The starting design is an antibody Fv that sits against a ChrR-like cupin domain-containing protein from Bacillales. Its CDR-H3 lies across the target's strands and an adjoining loop, CDR-H2 meets the target's C-terminal stretch, and the light-chain loops add contacts alongside. All structures and binding effects described here are computed, with nothing measured.

Target sequence: MKQQHFISKIGDRQWKKGVFHNSEYQPLWKERTEKSRTEAFIVKLNPGGFIPVHNHPGREYAYVLEGRMLAGGEPMEQGDFLTAGPGELHDIRTDTGVIFFIVIEEPIEIVEDSDD

Starting design: VH: EVQLVQSGAEVKKPGSSVKVSCKASGYTSTLGIISWVRQAPGQGLEWMGVIFAFRGNTNYAQKFQGRVTITADESTSTAYMELSSLRSEDTAVYYCARLRYTFNVWIEYWGQGTLVTVSS VL: NFMLTQPHSVSESPGKTVTISCTRSSGSDRKAFIQWYQQRPGSAPTTVIYEDDEQPSGVPDRFSGSIDSSSNSASLTISGLKTEDEADYYCQSYDFSLRDLVFGGGTKLTVL

Backbone model:
């Protein structure tokens, strides 16, 4: 077949440890064209998990699947949606844990030192 | 395709400075996070420092602190590395590299390298 | 602070399989991923493995990465060796305390 949609089945995925505090992720898709760097992930932040303040050179789209988090200090719960683009900085933190789906059009940019 | 194109080879005298440029092309977003890595003849890769181009903040390897300055110009999609007080042991190929920073920190794209030769 | 140790050289015949190790010394309890870069003579490095075992687009499937947590090491495995695989190979990780990239010393692969 020359062209196919892509399906990532949950049974074929394993959690990978992330570089952010108490983070794990599952890669879902990576665009492989010269003009697009879009990636999709499932992200889990275990209790106390934290992603430092970052910029979004491409737009990101996030949807909370389970639990809750603070995005730039603003609460998000299961079913909530977030989008952020260039110059729209935030951190992500959770006290109790969160799992979210995310698509990024470009890699994020960490802009400040981590405050572990 | 995404490319990092560096300025040409340079020959420098001890005690002088060199400034190497690194121009990004083939993507439409910001310059991003640019690191500099050098390789002396017959040696391995040595990390020098990084710039987070959005705010212009930098982090330098301790060995180069005080001698290296990394800058970025988003309007031209170009990063620069300047190394001062050159010595013969600074003879190396200098690479710029675009970091990918999602849940890992790794080099996605490498520049072609710039040979800097320091000789009297 | 930690170091990444690689064998200085390895060799193997075309069509065979080689494994290059990368052992982390002591360090922080925040373990970062291992990347692998290939550098052919006279050329810039290119990324062949990221995130321990993932391949960038265009890298042949015969390149694979793995982790052995019990020995605090990573491995690059190249199967079906070709003469074009003759190169230097560097592993790389991230030091969270210094916020810098840490490279292994490099391994010269000779395809005999």
């Amino acid at each position: 077949m020359k062209q196919q949609h892509f399906i990532s089945k949950i049974g074929d995925r394993q959690w990978k440890k992330g570089v952010f505090h108490n983070s794990e992720y599952q890669p879902l898709w990576k665009e492989r064209t010269e003009k697009s760097r879009t990636e999709a992930f499932i992200v889990k932040l275990n209790p106390g998990g934290f992603i430092p303040v970052h910029n979004h050179p491409g737009r990101e789209y996030a949807y909370v699947l389970e639990g809750r988090m603070l995005a730039g200090g603003e609460p998000m719960e299961q079913g909530d949606f977030l989008t952020a683009g260039p110059g729209e900085l935030h951190d992500i933190r959770t006290d109790t844990g969160v799992i979210f789906f995310i698509v990024i059009e470009e890699p994020i940019e960490i802009v400040e030192d981590s405050d572990d | 395709e995404v490319q990092l194109v560096q300025s040409g080879a340079e020959v420098k005298k001890p005690g002088s400075s060199v400034k190497v440029s690194c121009k990004a092309s083939g993507y439409t977003s910001t310059l991003g996070i640019i690191s500099w890595v050098r390789q002396a003849p017959g040696q391995g890769l040595e990390w020098m420092g990084v710039i987070f181009a959005f705010r212009g903040n930098t982090n330098y390897a301790q060995k180069f602190q005080g001698r290296v300055t990394i800058t970025a110009d988003e309007s031209t999609s170009t990063a620069y590395m300047e190394l001062s007080s050159l010595r013969s042991e600074d003879t190396a190929v200098y690479y710029c590299a675009r970091l990918r920073y999602t849940f890992n920190v790794w080099i996605e794209y490498w520049g072609q390298g710039t040979l800097v030769t320091v000789s009297s | 602070n930690f170091m990444l140790t690689q064998p200085h050289s390895v060799s193997e015949s075309p069509g065979k399989t080689v494994t290059i190790s990368c052992t982390r010394s002591s360090g922080s309890d925040r373990k970062a991923f291992i990347q692998w870069y290939q550098q052919r003579p006279g050329s810039a490095p290119t990324t062949v493995i990221y995130e321990d075992d993932e391949q960038p687009s265009g890298v042949p499937d015969r390149f694979s990465g793995s982790i052995d947590s019990s020995s605090n090491s990573a491995s690059l495995t190249i199967s079906g060796l070709k003469t074009e695989d003759e190169a230097d190979y560097y592993c790389q990780s991230y030091d969270f305390s210094l916020r810098d990239l840490v490279f292994g010393g490099g391994t010269k692969l000779t395809v005999l």

Binder residues are marked HC (heavy chain) or LC (light chain), and numbering is sequential along each chain, with no antibody scheme applied. At the outset, HC Phe103 rests among target Phe20, Tyr25, Val43 and Ile51, while HC Tyr101 touches target Val19, Phe20 and Ile110. Salt bridges flank this mostly nonpolar patch, including HC Glu108 to target Arg37 and LC Arg99 to target Asp113. Each candidate is made from, and compared with, the best design so far, called the incumbent.

The first candidate, HC R55K, changes a CDR-H2 arginine that touches target Val111 and forms a salt bridge with target Glu112. The calculation has no real preference, so the starting design remains the incumbent. Lysine keeps the same contacts, which suggests that either long, positive side chain can serve this acidic stretch.

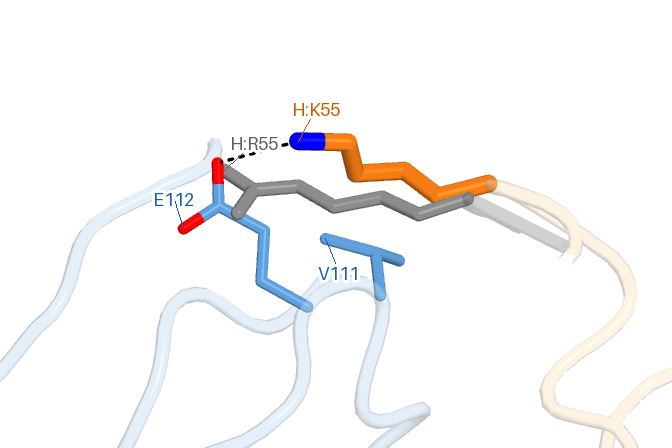
HC R55K beside target Val111 and Glu112, with the old binder overlaid on the new pose, the old side chain gray, the new one orange and target residues blue. These views use one predicted model apiece and draw its polar contacts as dashes; the discussion ignores those that don't recur across predictions.

HC R100Y replaces a CDR-H3 arginine that forms a salt bridge with target Glu39 and lies against target Pro107. It also hydrogen-bonds to the backbone of target Arg37, close to that residue's positive charge. The substitution is strongly favored by the calculation and carried forward. Tyrosine hydrogen-bonds to target Glu39 and still covers Pro107. The likely benefit is that it fills the site without repelling target Arg37, which appears to outweigh the lost salt bridge.

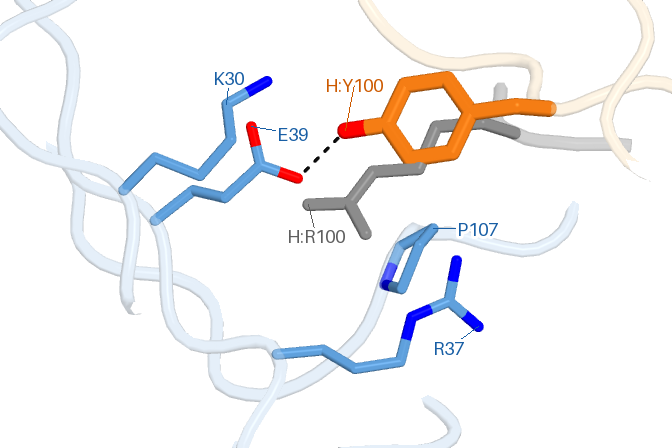
HC R100Y with target Lys30, Arg37, Glu39 and Pro107.

In CDR-L2, LC D52F changes an aspartate that is paired with target Lys16. This candidate comes out about level with the incumbent, and aspartate stays. The phenylalanine rests against the lysine, while neighboring contacts shift: LC Phe33, for example, leaves target Lys16 and Tyr25 for Val19. The gains and losses may roughly cancel.

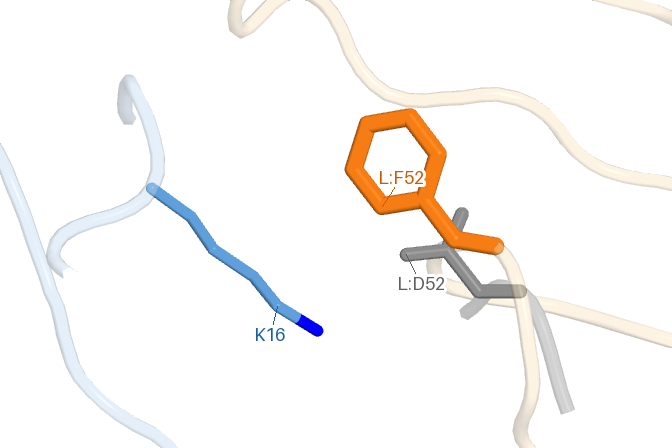
LC D52F next to target Lys16.

LC D29E lengthens a CDR-L1 aspartate that forms a salt bridge with target Lys17. The calculation is indifferent, and the substitution is not kept. Glutamate has no consistent contact with the target, although HC Tyr27 gains a hydrogen bond to target Glu106 elsewhere. The original salt bridge probably contributes little.

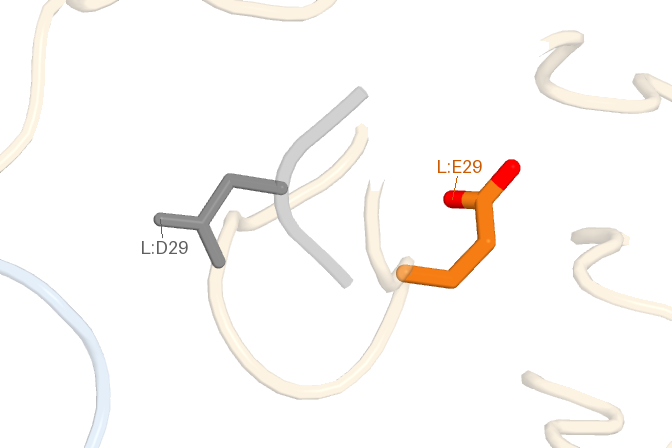
LC D29E, with the old binder overlaid on the new pose and no target residue near enough to draw.

LC E54D shortens a CDR-L2 glutamate whose partner is target Arg32. It is neither favored nor disfavored, leaving the incumbent in place. Aspartate preserves the salt bridge, so this pairing seems to tolerate either length of acidic side chain.

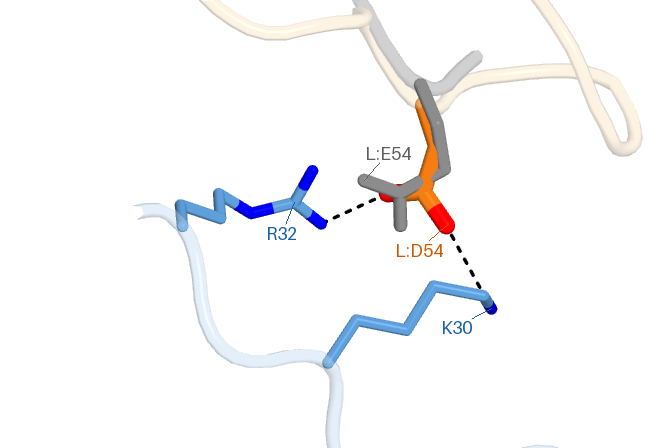
LC E54D with target Lys30 and Arg32.

HC F103V replaces the CDR-H3 ring that touches target Phe20, Tyr25, Val43 and Ile51, at a position whose backbone hydrogen-bonds to that of target Val19. The calculation disfavors it, and phenylalanine stays. Valine holds the backbone bond and touches target Tyr25 and Phe41, but loses Phe20, Val43 and Ile51. A short, branched side chain probably cannot fill this hydrophobic pocket.

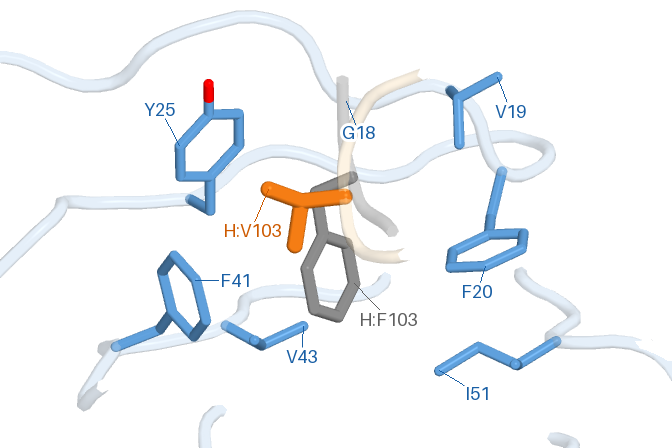
HC F103V among target Val19, Phe20, Tyr25, Phe41, Val43 and Ile51.

In CDR-L3, LC F96T changes a phenylalanine lying along target Lys17, Gly18 and Val19. This candidate is favored by the calculation and becomes the incumbent, with HC R100Y retained. Threonine touches only target Val19 in this model. Nearby CDR-L1 contacts with target Lys17 loosen, while HC Phe103 gains contact with target Phe41. One reading is that less bulk against the target loop lets CDR-H3 settle more comfortably.

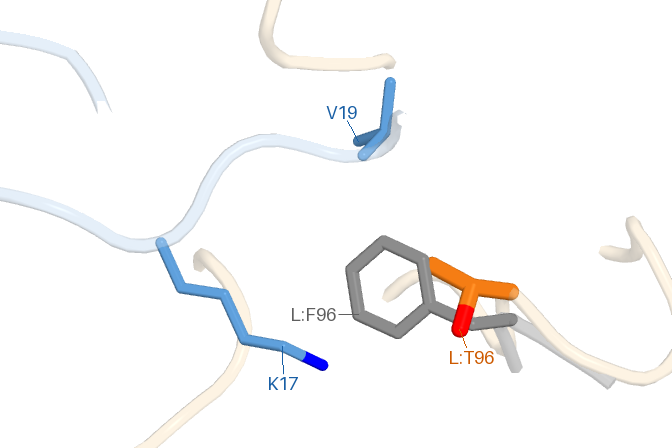
LC F96T beside target Lys17 and Val19, with the old binder overlaid on the new pose.

LC T96W then exchanges that threonine, which touches target Val19, for tryptophan. The substitution is disfavored, so threonine is retained. Tryptophan contacts target Lys17 and gives up Val19. Taken with the phenylalanine result, this suggests that a large aromatic ring fits poorly beside this loop.

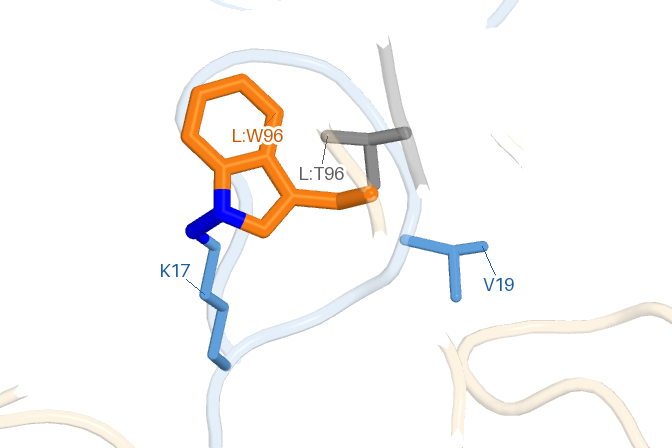
LC T96W with target Lys17 and Val19.

HC F103I alters the pocket residue, which now contacts target Phe20, Tyr25, Phe41, Val43 and Ile51. The calculation strongly disfavors this candidate, and it is set aside. Isoleucine keeps the backbone bond to target Val19 but loses Phe41 and Ile51, and the salt bridge from LC Glu54 to target Arg32 also disappears. Branching at the beta carbon, next to the backbone, may suit the pocket poorly. The contacts do not clearly explain why the penalty is larger than for valine.

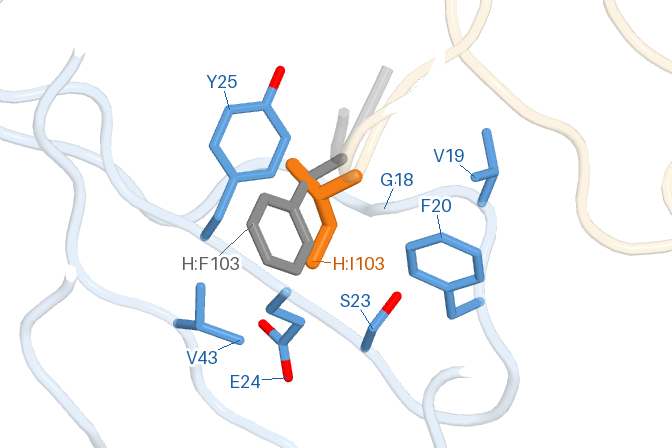
HC F103I with target Val19, Phe20, Ser23, Tyr25 and Val43.

LC R30I replaces a CDR-L1 arginine that only grazes target Trp15. The computed result is essentially unchanged, and arginine stays. Isoleucine finds no lasting contact, consistent with a position on the fringe of the interface.

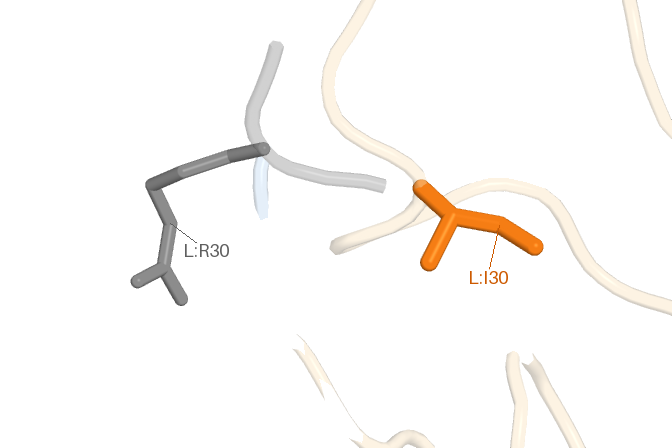
LC R30I, with the old binder overlaid on the new pose and no target residue within drawing range.

Also in CDR-L1, LC F33P changes a phenylalanine that rests against target Lys16 and Tyr25. It is strongly favored by the calculation and joins HC R100Y + LC F96T in the incumbent. Proline touches the same target residues. Elsewhere, HC Phe54 gains contact with target Glu109 and HC Thr102 with target Phe41, while HC Tyr100 loses its packing against target Glu39 but keeps the hydrogen bond. These shifts hardly explain so large an effect. Proline may steady the loop by restricting its backbone, or its smaller ring may allow a closer fit.

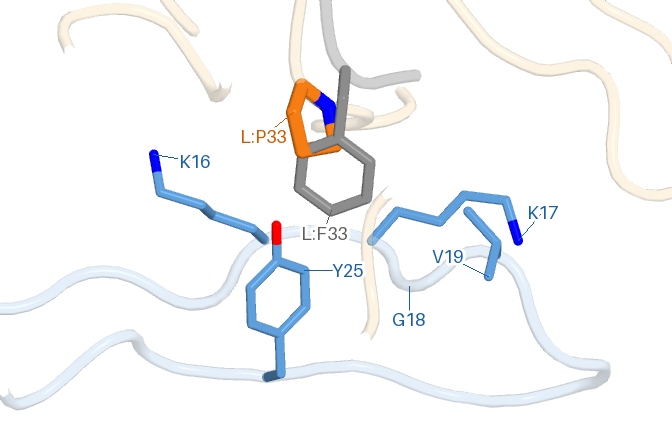
LC F33P near target Lys16, Lys17, Gly18, Val19 and Tyr25.

LC K31L changes a lysine whose backbone hydrogen-bonds to the backbone of target Lys17. The calculation rates the two designs about equally, so the incumbent stands. Leucine only brushes target Lys17, but LC Asp29 regains its salt bridge to that residue and LC Arg30 bonds to the backbone of target Trp15. The loop seems able to trade one polar contact for another.

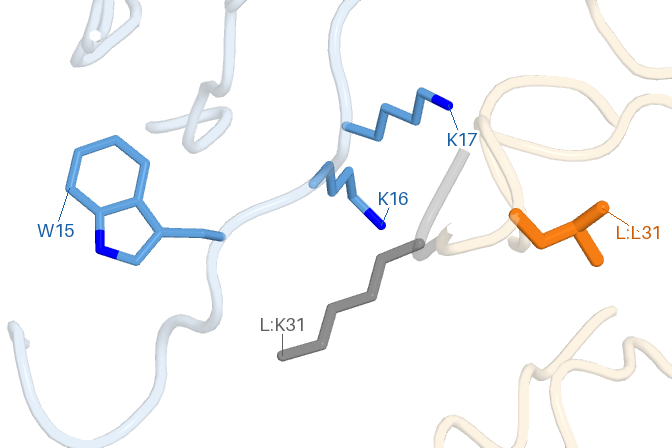
LC K31L alongside target Trp15, Lys16 and Lys17.

LC R30K substitutes lysine for an arginine that, in the current incumbent, lies against target Lys17. No clear preference emerges, and the change is not carried forward. Lysine forms a salt bridge with target Glu24 instead. Exposed charge pairs often yield little because water already solvates both partners well, which may be the case here.

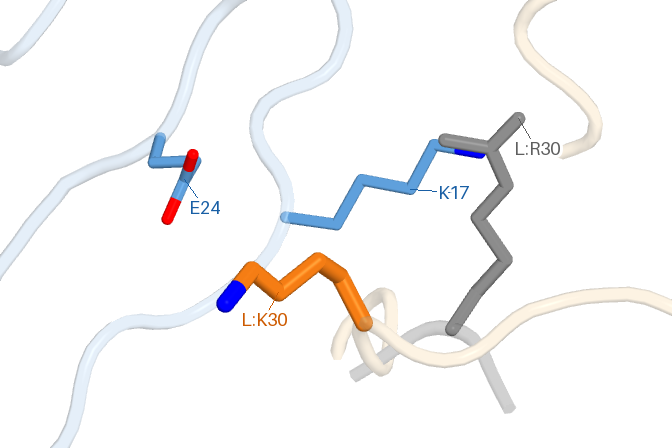
LC R30K with target Lys17 and Glu24.

HC Y100S replaces the tyrosine that now hydrogen-bonds to target Lys30 and Glu39 and rests on Arg37 and Pro107. This candidate is disfavored by the calculation, and tyrosine stays. Serine loses the hydrogen bonds and makes only glancing contact with target Arg37 and Pro107. Although it also carries a hydroxyl, it is probably too short to reach the polar partners or fill the space.

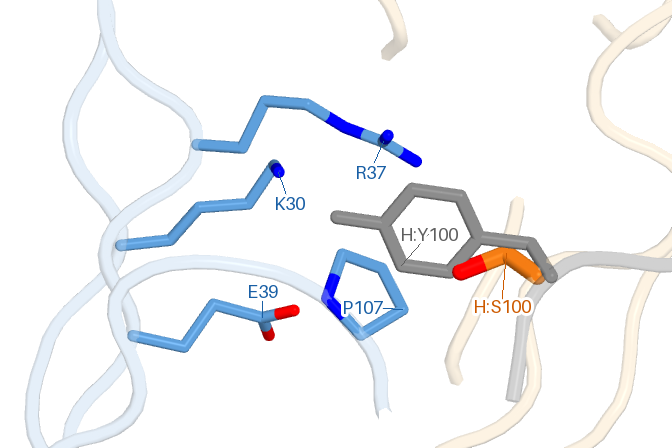
HC Y100S near target Lys30, Arg37, Glu39 and Pro107.

HC Y100L starts from the same tyrosine, with its contacts to target Lys30, Arg37, Glu39 and Pro107. The result is roughly a tie, so the incumbent is unchanged. Leucine keeps the contact with target Pro107, while LC Tyr50 picks up a hydrogen bond to target Lys30 and LC Glu51 a salt bridge to target Lys16. Across arginine, tyrosine, serine and leucine, the simplest inference is that uncharged bulk matters more here than the hydrogen bonds do.

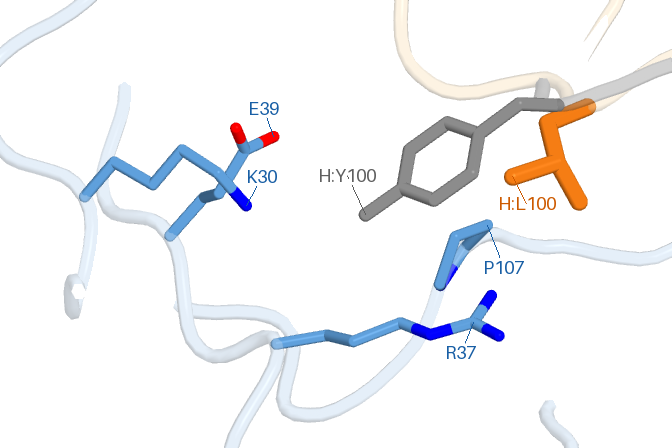
HC Y100L with target Lys30, Arg37, Glu39 and Pro107.

HC F103W enlarges the ring that currently touches target Phe20, Tyr25, Phe41, Val43 and Ile102. The calculation disfavors the substitution, and it is dropped. Tryptophan keeps all those contacts and adds target Ile51 and Phe100. However, HC Tyr101 loses its backbone hydrogen bond to target Ile108 and its contact with Val19, and HC Tyr100 comes off target Arg37. The larger ring seems to gain its contacts by displacing the rest of CDR-H3.

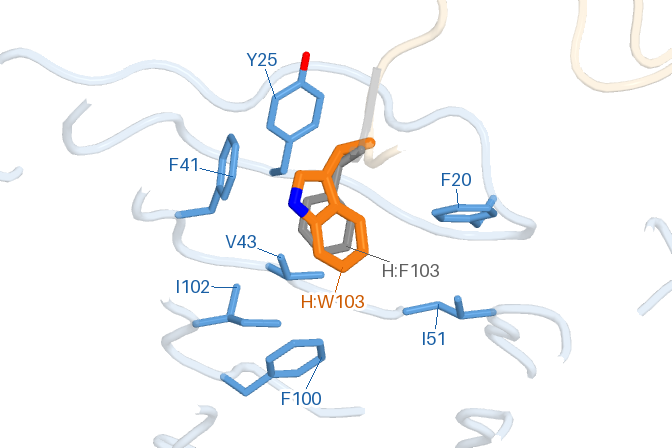
HC F103W among target Phe20, Tyr25, Phe41, Val43, Ile51, Phe100 and Ile102.

HC F103M puts methionine in place of the same phenylalanine, in the pocket lined by target Phe20, Tyr25, Phe41, Val43 and Ile102. The calculation treats it as about equivalent, and phenylalanine remains. Methionine keeps the backbone bond to target Val19 and touches Phe20, Tyr25 and Val43. Isoleucine has the same partners, so these contacts cannot explain the difference between them. A flexible, unbranched chain may adapt to the pocket in a way that a beta-branched one cannot.

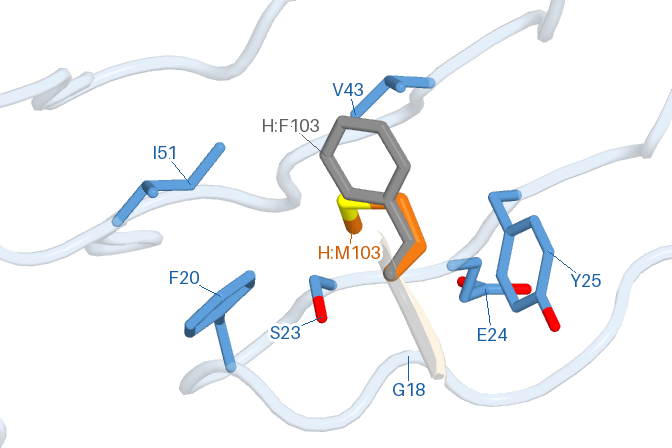
HC F103M with target Phe20, Ser23, Tyr25, Val43 and Ile51.

The best design overall is HC R100Y + LC F33P + LC F96T. It is strongly favored over the start by the calculation, and its interface is predicted with confidence.

Final design: VH: EVQLVQSGAEVKKPGSSVKVSCKASGYTSTLGIISWVRQAPGQGLEWMGVIFAFRGNTNYAQKFQGRVTITADESTSTAYMELSSLRSEDTAVYYCARLYYTFNVWIEYWGQGTLVTVSS VL: NFMLTQPHSVSESPGKTVTISCTRSSGSDRKAPIQWYQQRPGSAPTTVIYEDDEQPSGVPDRFSGSIDSSSNSASLTISGLKTEDEADYYCQSYDTSLRDLVFGGGTKLTVL

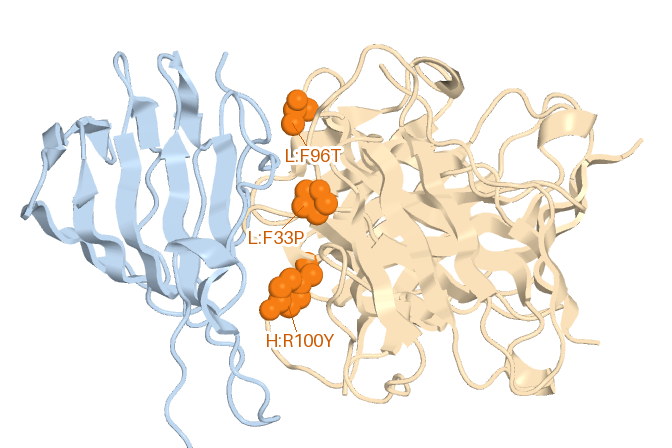
The whole final complex, with the target pale blue, the binder pale orange and the side chains that differ from the start shown as orange spheres.

Against this target, the predictions favor an interface centered on CDR-H3. HC position 103 needs a hydrophobic side chain of suitable shape for the pocket around target Phe20, Tyr25 and Val43: phenylalanine or methionine, avoiding valine, isoleucine and tryptophan. HC position 100 does best with a sizeable neutral residue against target Pro107, such as tyrosine or leucine. Serine appears too small there, and arginine brings a positive charge close to target Arg37. Between these positions, the modelled backbone bond from HC Tyr101 to target Ile108 looks worth preserving, though no substitution tests it directly.

Along the target loop from Lys16 to Val19, the predictions favor compact residues over large aromatics, namely proline at LC position 33 and threonine at LC position 96. Substitutions at the charged rim, at HC position 55 and LC positions 29, 30, 31, 52 and 54, make little difference to predicted binding. An added salt bridge there is no assurance of a gain, and extra contacts in the pocket are best avoided if they unseat the neighboring CDR-H3 residues.